The surface our binder covers has three parts: an exposed strand, a loop carrying two tryptophans, and neighboring helices that mix charged and hydrophobic side chains. It belongs to a cyclic-phosphate processing Receiver domain-containing protein from unclassified Deltaproteobacteria. Every structure and binding effect here is a model prediction, and experiments might show something different.

Here is the target: MLSQLDAMPGGCVFDDFNSQEEQPSILALEDEDYRIGVFEEMFAPHTVVATDFVPEFLKLAERGSWRLILMDHDLSTEADAITGVDASIYLADPEGAAFAASSHTPIVVHSLNLPAAGEMLKCLWTWEGPLIRVPFHRLPEYGSWLMSLIG

And here is the starting minibinder, 92 residues long: RRFSDKNVEAKIIRRPGSKELIIRVSQLDVSDDGDEAILQVNLFFPEDADGETIKSALTDKTGVYFSPNLDFAEARTAAEKIAAKAILAALA

The predicted pose of the binder on its target:
Amino acid sequence: MLSQLDAMPGGCVFDDFNSQEEQPSILALEDEDYRIGVFEEMFAPHTVVATDFVPEFLKLAERGSWRLILMDHDLSTEADAITGVDASIYLADPEGAAFAASSHTPIVVHSLNLPAAGEMLKCLWTWEGPLIRVPFHRLPEYGSWLMSLIG
Amino acid sequence: RRFSDKNVEAKIIRRPGSKELIIRVSQLDVSDDGDEAILQVNLFFPEDADGETIKSALTDKTGVYFSPNLDFAEARTAAEKIAAKAILAALA
């Protein structure tokens, strides 16, 4: 049983808060392992938490404390599967818990599905943080800039 | 309404049923192959915000959000021009 929310006793040495253990800082809505690997390398030493399941993604967004949210559109091979547009609609709901916790966090929409990426940005019209749309193959061009954005 | 200069665009948005003023600033970065990257920032203001407050907010934020392929000073200048036009149009 892990009690990670209870920071280790804060003695004078600060051993439990010396940045050896950090909360995950990047949340990804993504189903492809190789893309997740690219995120992990690009944003090291930030920890990436990824899921391809929109309800789980939204629940994670409700926890807050994310420095960056990365979103794809196509998450399943099934024709009527829930997509990044659906996630965007729920994130953008000003009455929702995910919005309340995360609405200032930068979002990168990296889908190669251009019409869908555009629709995701439209759905996020309420979002209070920066919205960045960068096709996945161009993400490396923005790596340093995104790192400076997220701190 | 839309206002543009170079690869920077500003748009005035009002939420249905809200008196809040939103100014959306978008920056476009197009590769040699035509692939677009877009940075978009919404700035939210009360309906009675004056032009100086809006201009200051837009000036302070626009240089942070521009693509790595454009000089920050140039991006800030373009955003300031567009914001001034958008503010005057919204408050007229």

Every target residue we discuss is numbered 121 or higher, so lower numbers always mean the binder. The binder's fourth strand pairs with the target's strand, through backbone hydrogen bonds from I38 to R133 and from Q40 to L131. At one end, D29 and D35 engage R138; at the other, N42 and F44 meet the tryptophan loop. This design begins as the current lead.

All told, the A37->G + N69->Q variant is predicted to bind more weakly. In the current lead, A37 rests against V134 and Y142, while loop residue N69 only grazes the target. The variant cannot be placed reliably, so we can only infer that glycine removes useful packing or loosens the strand.

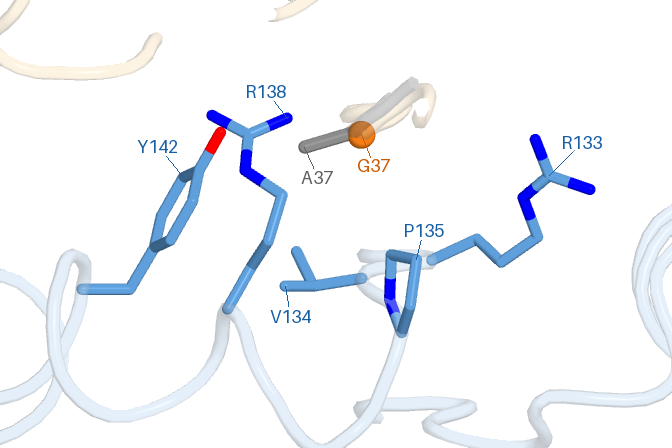
A37->G beside target R133, V134, P135, R138 and Y142, with the old side chain gray, the new one orange and the target's residues blue. Only one of the repeated predictions is pictured each time, with dashes for its possible hydrogen bonds; a bond that most other predictions lack is treated as absent in the text.

Should the binder carry V30->F + I38->V + F44->W, its affinity is expected to fall. F30 stays at the fringe, and V38 keeps the pairing with R133. The larger ring at 44 moves from W127 and E128 to W125 and T126, and the whole binder shifts. R1 gains contact with E141, but Y65 leaves L149 and P68 leaves Y142, apparently a poor exchange.

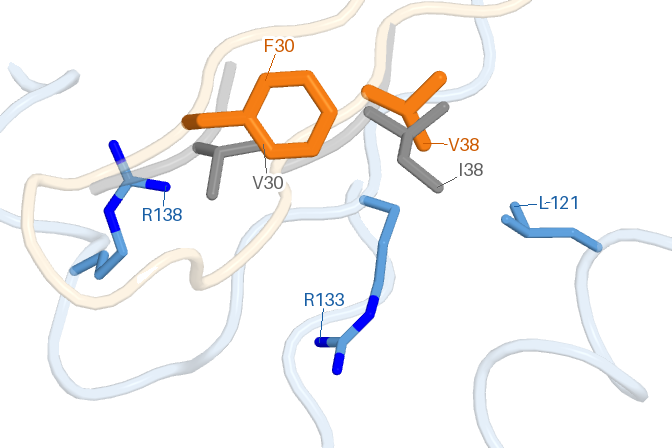
I38->V and V30->F, with target L121, R133 and R138.

For I38->D + Y65->M, predicted binding stays about the same. Aspartate keeps the backbone bond to R133 and adds a salt bridge, while methionine gives up the tyrosine's packing against P130 and L149. Elsewhere, I22 and R24 make new contacts, so gains and losses may cancel. We keep the current lead.

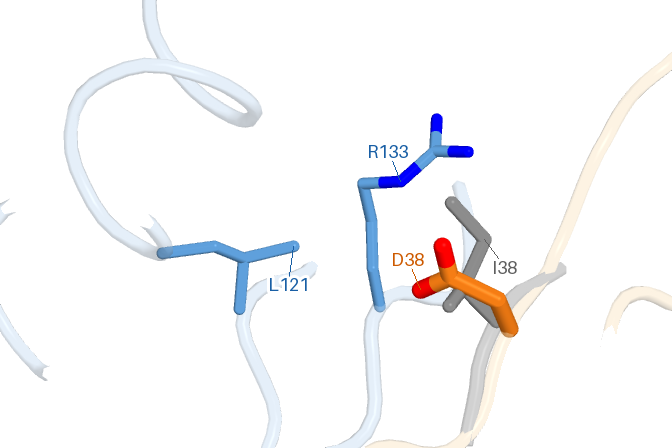
I38->D, with target L121 and R133.

Taken together, P16->M + R24->N + D35->Q make modelled binding far weaker. P16 and R24 only brush W125 in the current lead, whereas D35 hydrogen bonds to H137 and, through its backbone, to R138. Removing a negative charge beside that arginine is a plausible cost, but the variant has no dependable placement to check.

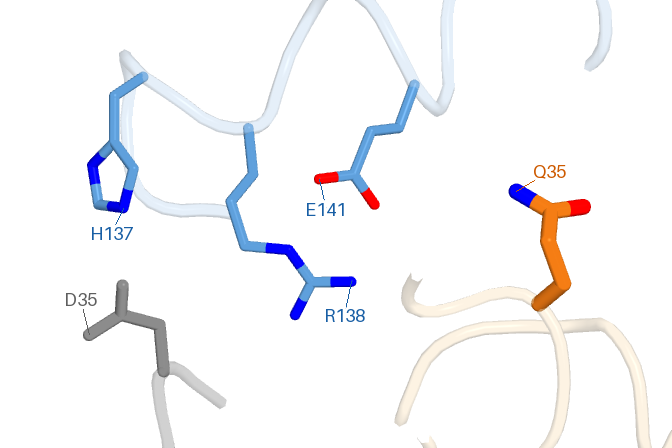
D35->Q laid onto the current lead's pose, with target H137, R138 and E141.

Give the binder D35->E + V64->A, and its computed affinity holds roughly steady. Glutamate preserves both the charge and the bonds to H137 and R138. Position 64, in the binder's first helix, loses its backbone bond to W145, while F44 gains contact with T126. Neither substitution is kept.

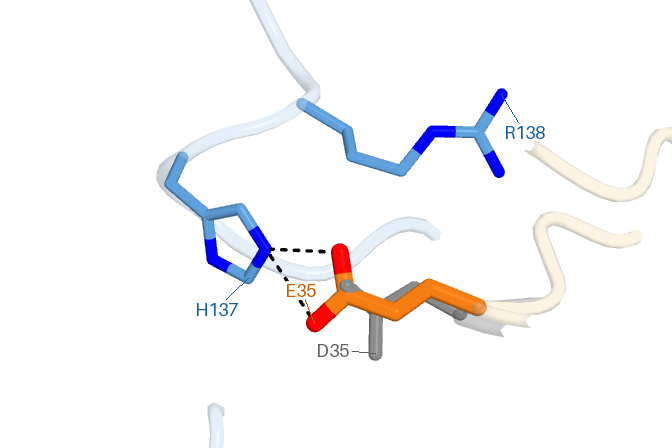
D35->E, with target H137 and R138.

For R15->V + L39->I + Y65->L, binding is predicted to remain essentially unchanged. Valine still lies against W125, and isoleucine keeps I132 and W145 while also reaching Y142. L65 lets go of P130 and L149, but V64 takes up both, which may compensate. The starting design remains the current lead.

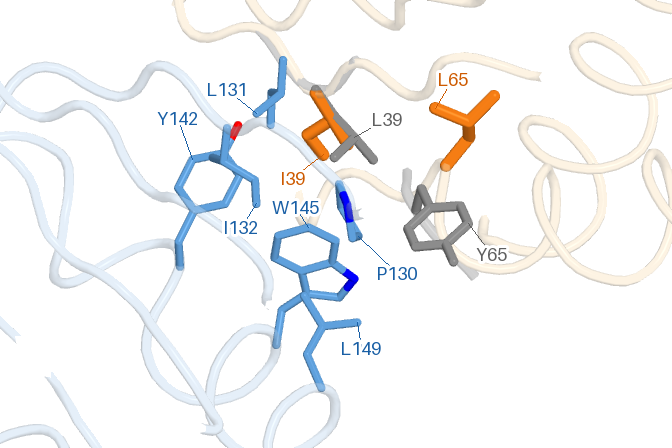
L39->I and Y65->L, with target P130, I132, Y142, W145 and L149.

Altogether, the S31->N + Q40->F + S67->L design binds far more strongly in the prediction. N31 lies against R138, as serine does. F40 retains the strand pairing and extends its packing from L131 to L121. In the binder's loop, a serine that hardly reaches Y142 becomes a leucine resting on Y142 and W145. On the third strand, I22 now meets W125, and R24 hydrogen bonds to the backbone of L121 and L124.

Covering more hydrophobic surface is a likely reason, though no single substitution can claim the credit. All three go forward, and this becomes the current lead.

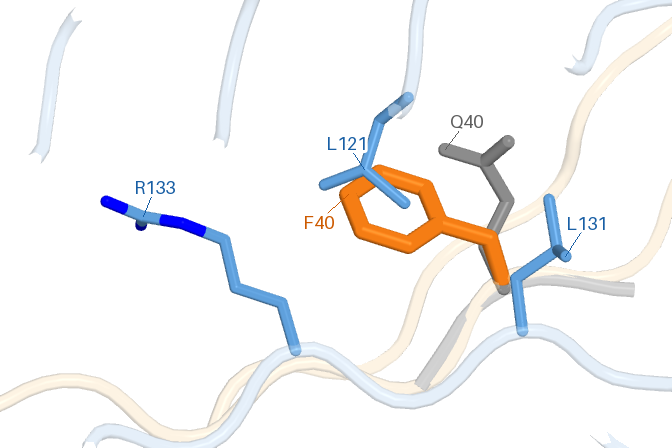
Q40->F, with target L121, L131 and R133.

If the binder takes on R15->T + N42->S, its predicted affinity falls. The amide of N42 hydrogen bonds to the backbone of L124, W125 and W127, and serine, presumably too short, loses those bonds. Threonine at 15 also gives up most of the contact with W125, so both substitutions loosen the hold on the same loop.

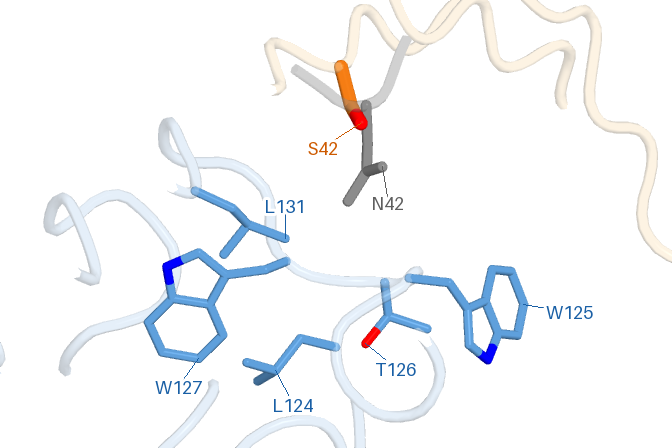
N42->S, with target L124, W125, T126, W127 and L131.

For the L39->H + Y65->G variant, modelled binding deteriorates sharply. Leucine sits against I132 and W145, while the more polar histidine scarcely engages the target. Glycine has no side chain to offer P130 and L149. F44 also loses W127 and L67 loses Y142, suggesting that the disturbance spreads across the interface.

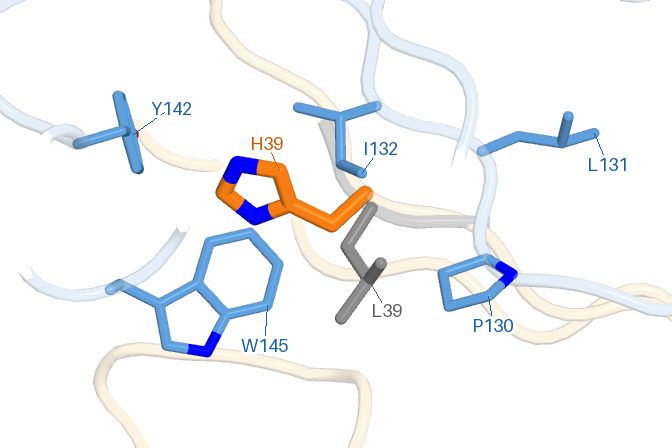
L39->H, with target P130, L131, I132, Y142 and W145.

On balance, R15->V + R24->L + Y65->L gives far weaker predicted binding. V15 and L65 keep their positions' packing partners, but a leucine side chain cannot replace the hydrogen bonds from R24 to L121 and L124. N42 loses its bond to L124 too. Since the other two substitutions are tolerated in an earlier design, suspicion falls on position 24.

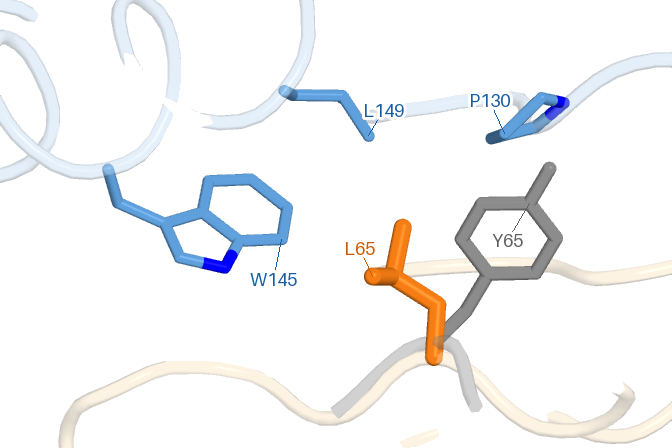
Y65->L, with target P130, W145 and L149.

Should the binder carry R24->Y + L39->F + F40->L, its affinity is predicted to drop steeply. Tyrosine loses the arginine's bonds to the target backbone, and L40 keeps L131 but no longer reaches L121. F39 adds contact with Y142, yet any benefit seems outweighed by the losses around L121.

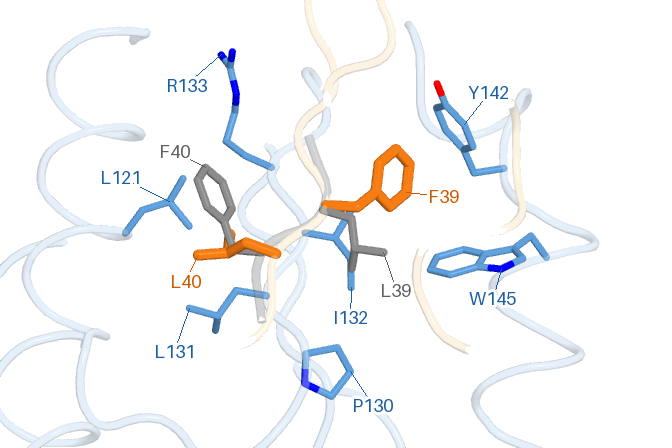
L39->F and F40->L, with target L121, L131, I132, Y142 and W145.

With F40->Q + F44->R, computed binding worsens. Glutamine keeps the strand pairing but loses the ring's packing on L121 and L131. Arginine trades packing on W127 and E128 for hydrogen bonds to the loop's backbone. E36 gains a salt bridge to R133, but R24 loses its bonds and N42 releases L124. The new polar contacts apparently do not repay these losses.

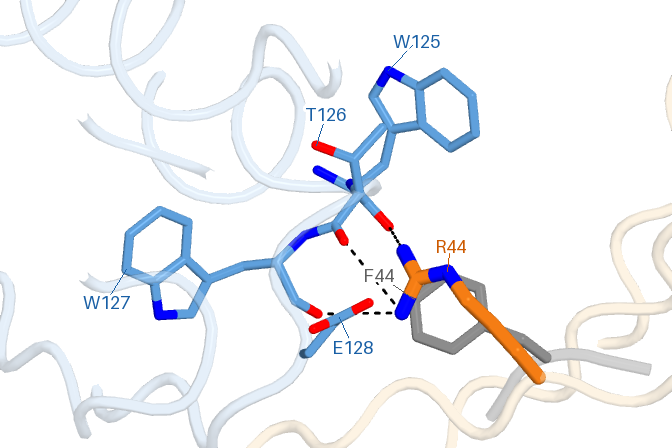
F44->R, with target W125, T126, W127 and E128.

All told, the E36->L + N42->T + F66->M design is expected to bind much more weakly. Position 36 remains peripheral, and M66 keeps the backbone bond to W145. The clearest loss is at 42, where threonine, like serine, fails to bond to the loop. That points toward the reach of asparagine's amide, although no design changes it alone.

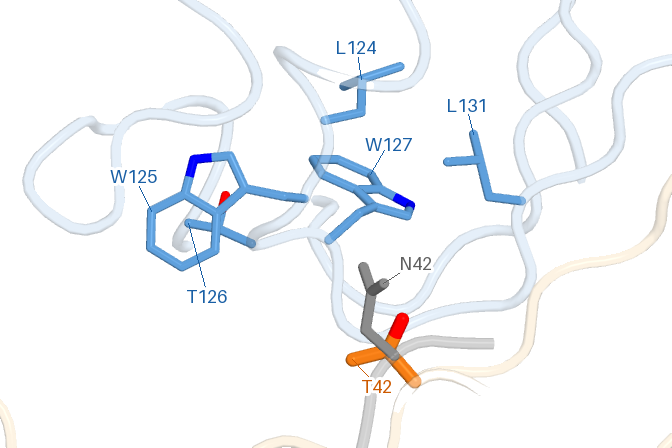
N42->T, with target L124, W125, T126, W127 and L131.

Put R24->K + F44->L into the binder, and its predicted affinity falls a long way. Lysine keeps the positive charge but loses the bonds to L121 and L124, suggesting that arginine's shape and multiple donors matter more than charge. Leucine, meanwhile, loses the ring's contacts with T126, W127 and E128. Either loss could be responsible.

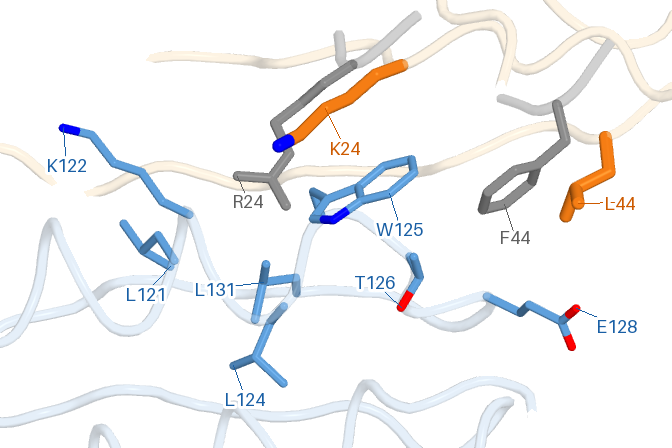
R24->K and F44->L, with target L121, L124, W125, T126 and E128.

For the F66->T + T77->A variant, predicted binding improves. Position 66 bonds to W145 through its backbone with either side chain, and position 77, in the second helix, has no lasting contact with the target before or after. L39 even loses contact with I132, so the contacts do not explain the gain. Both substitutions join the current lead.

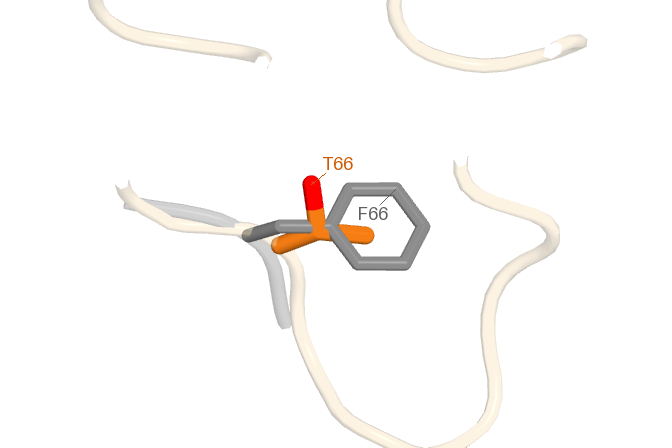
F66->T, with no target residue close enough to be drawn.

In sum, the D35->E + L39->T + T62->V design is modelled to bind far more weakly. Glutamate keeps its hydrogen bonds but loses packing against R138. T39 touches W145 and regains I132, while position 62 stays off the interface. Since D35->E is tolerated earlier, the cost may come from placing a hydroxyl among hydrophobic groups at 39, or from altering the binder's first helix. The contacts do not settle it.

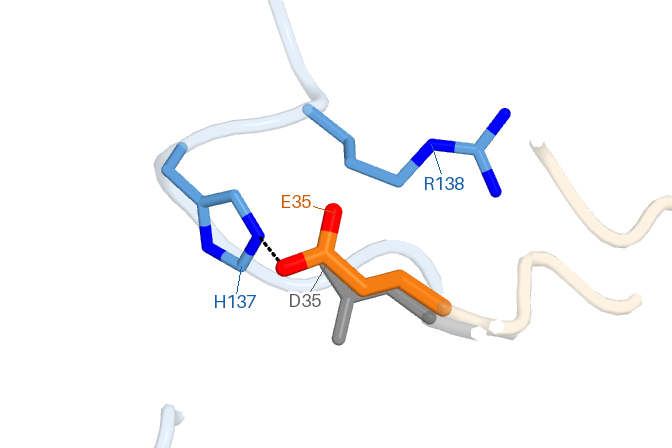
D35->E, with target H137 and R138.

The best design overall therefore carries S31->N + Q40->F + F66->T + S67->L + T77->A. It is predicted to bind far more strongly than the start, and its interface is modelled with confidence.

Here is its sequence: RRFSDKNVEAKIIRRPGSKELIIRVSQLDVNDDGDEAILFVNLFFPEDADGETIKSALTDKTGVYTLPNLDFAEARAAAEKIAAKAILAALA

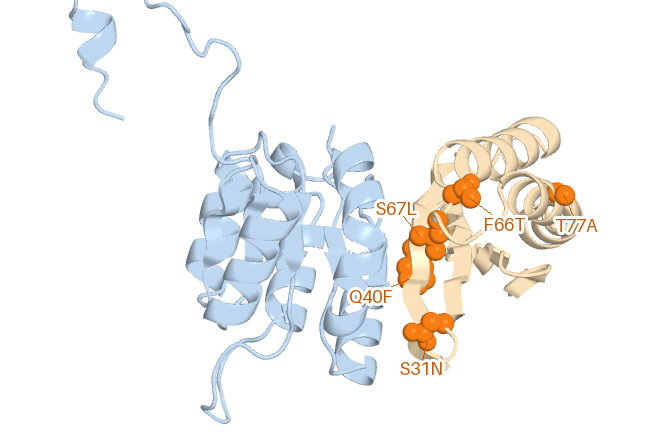
The whole final complex, with the target pale blue, the binder pale orange and the side chains that differ from the start as orange spheres.

So what does this target want? Because the substitutions come in groups, our reading of each position is an inference. The predictions favor a binder strand that pairs through positions 38 and 40 with target R133 and L131, surrounded by hydrophobic packing. That means alanine at 37, leucine or isoleucine at 39, phenylalanine at 40 reaching L121, and leucine at 67 against Y142 and W145. Around the tryptophan loop, they favor arginine at 24 and asparagine at 42 to bond with the target's backbone, with phenylalanine at 44 alongside. Near R138, the favored designs keep acidic residues at 29 and 35. Threonine at 66 with alanine at 77 is also preferred, for reasons the interface does not reveal.

Positions 15, 38 and 65 appear more forgiving. What the predictions disfavor are designs that put glycine at 37 or 65, place a polar side chain at 39, give up the ring at 40, or replace R24, N42 or F44, even with a close chemical relative.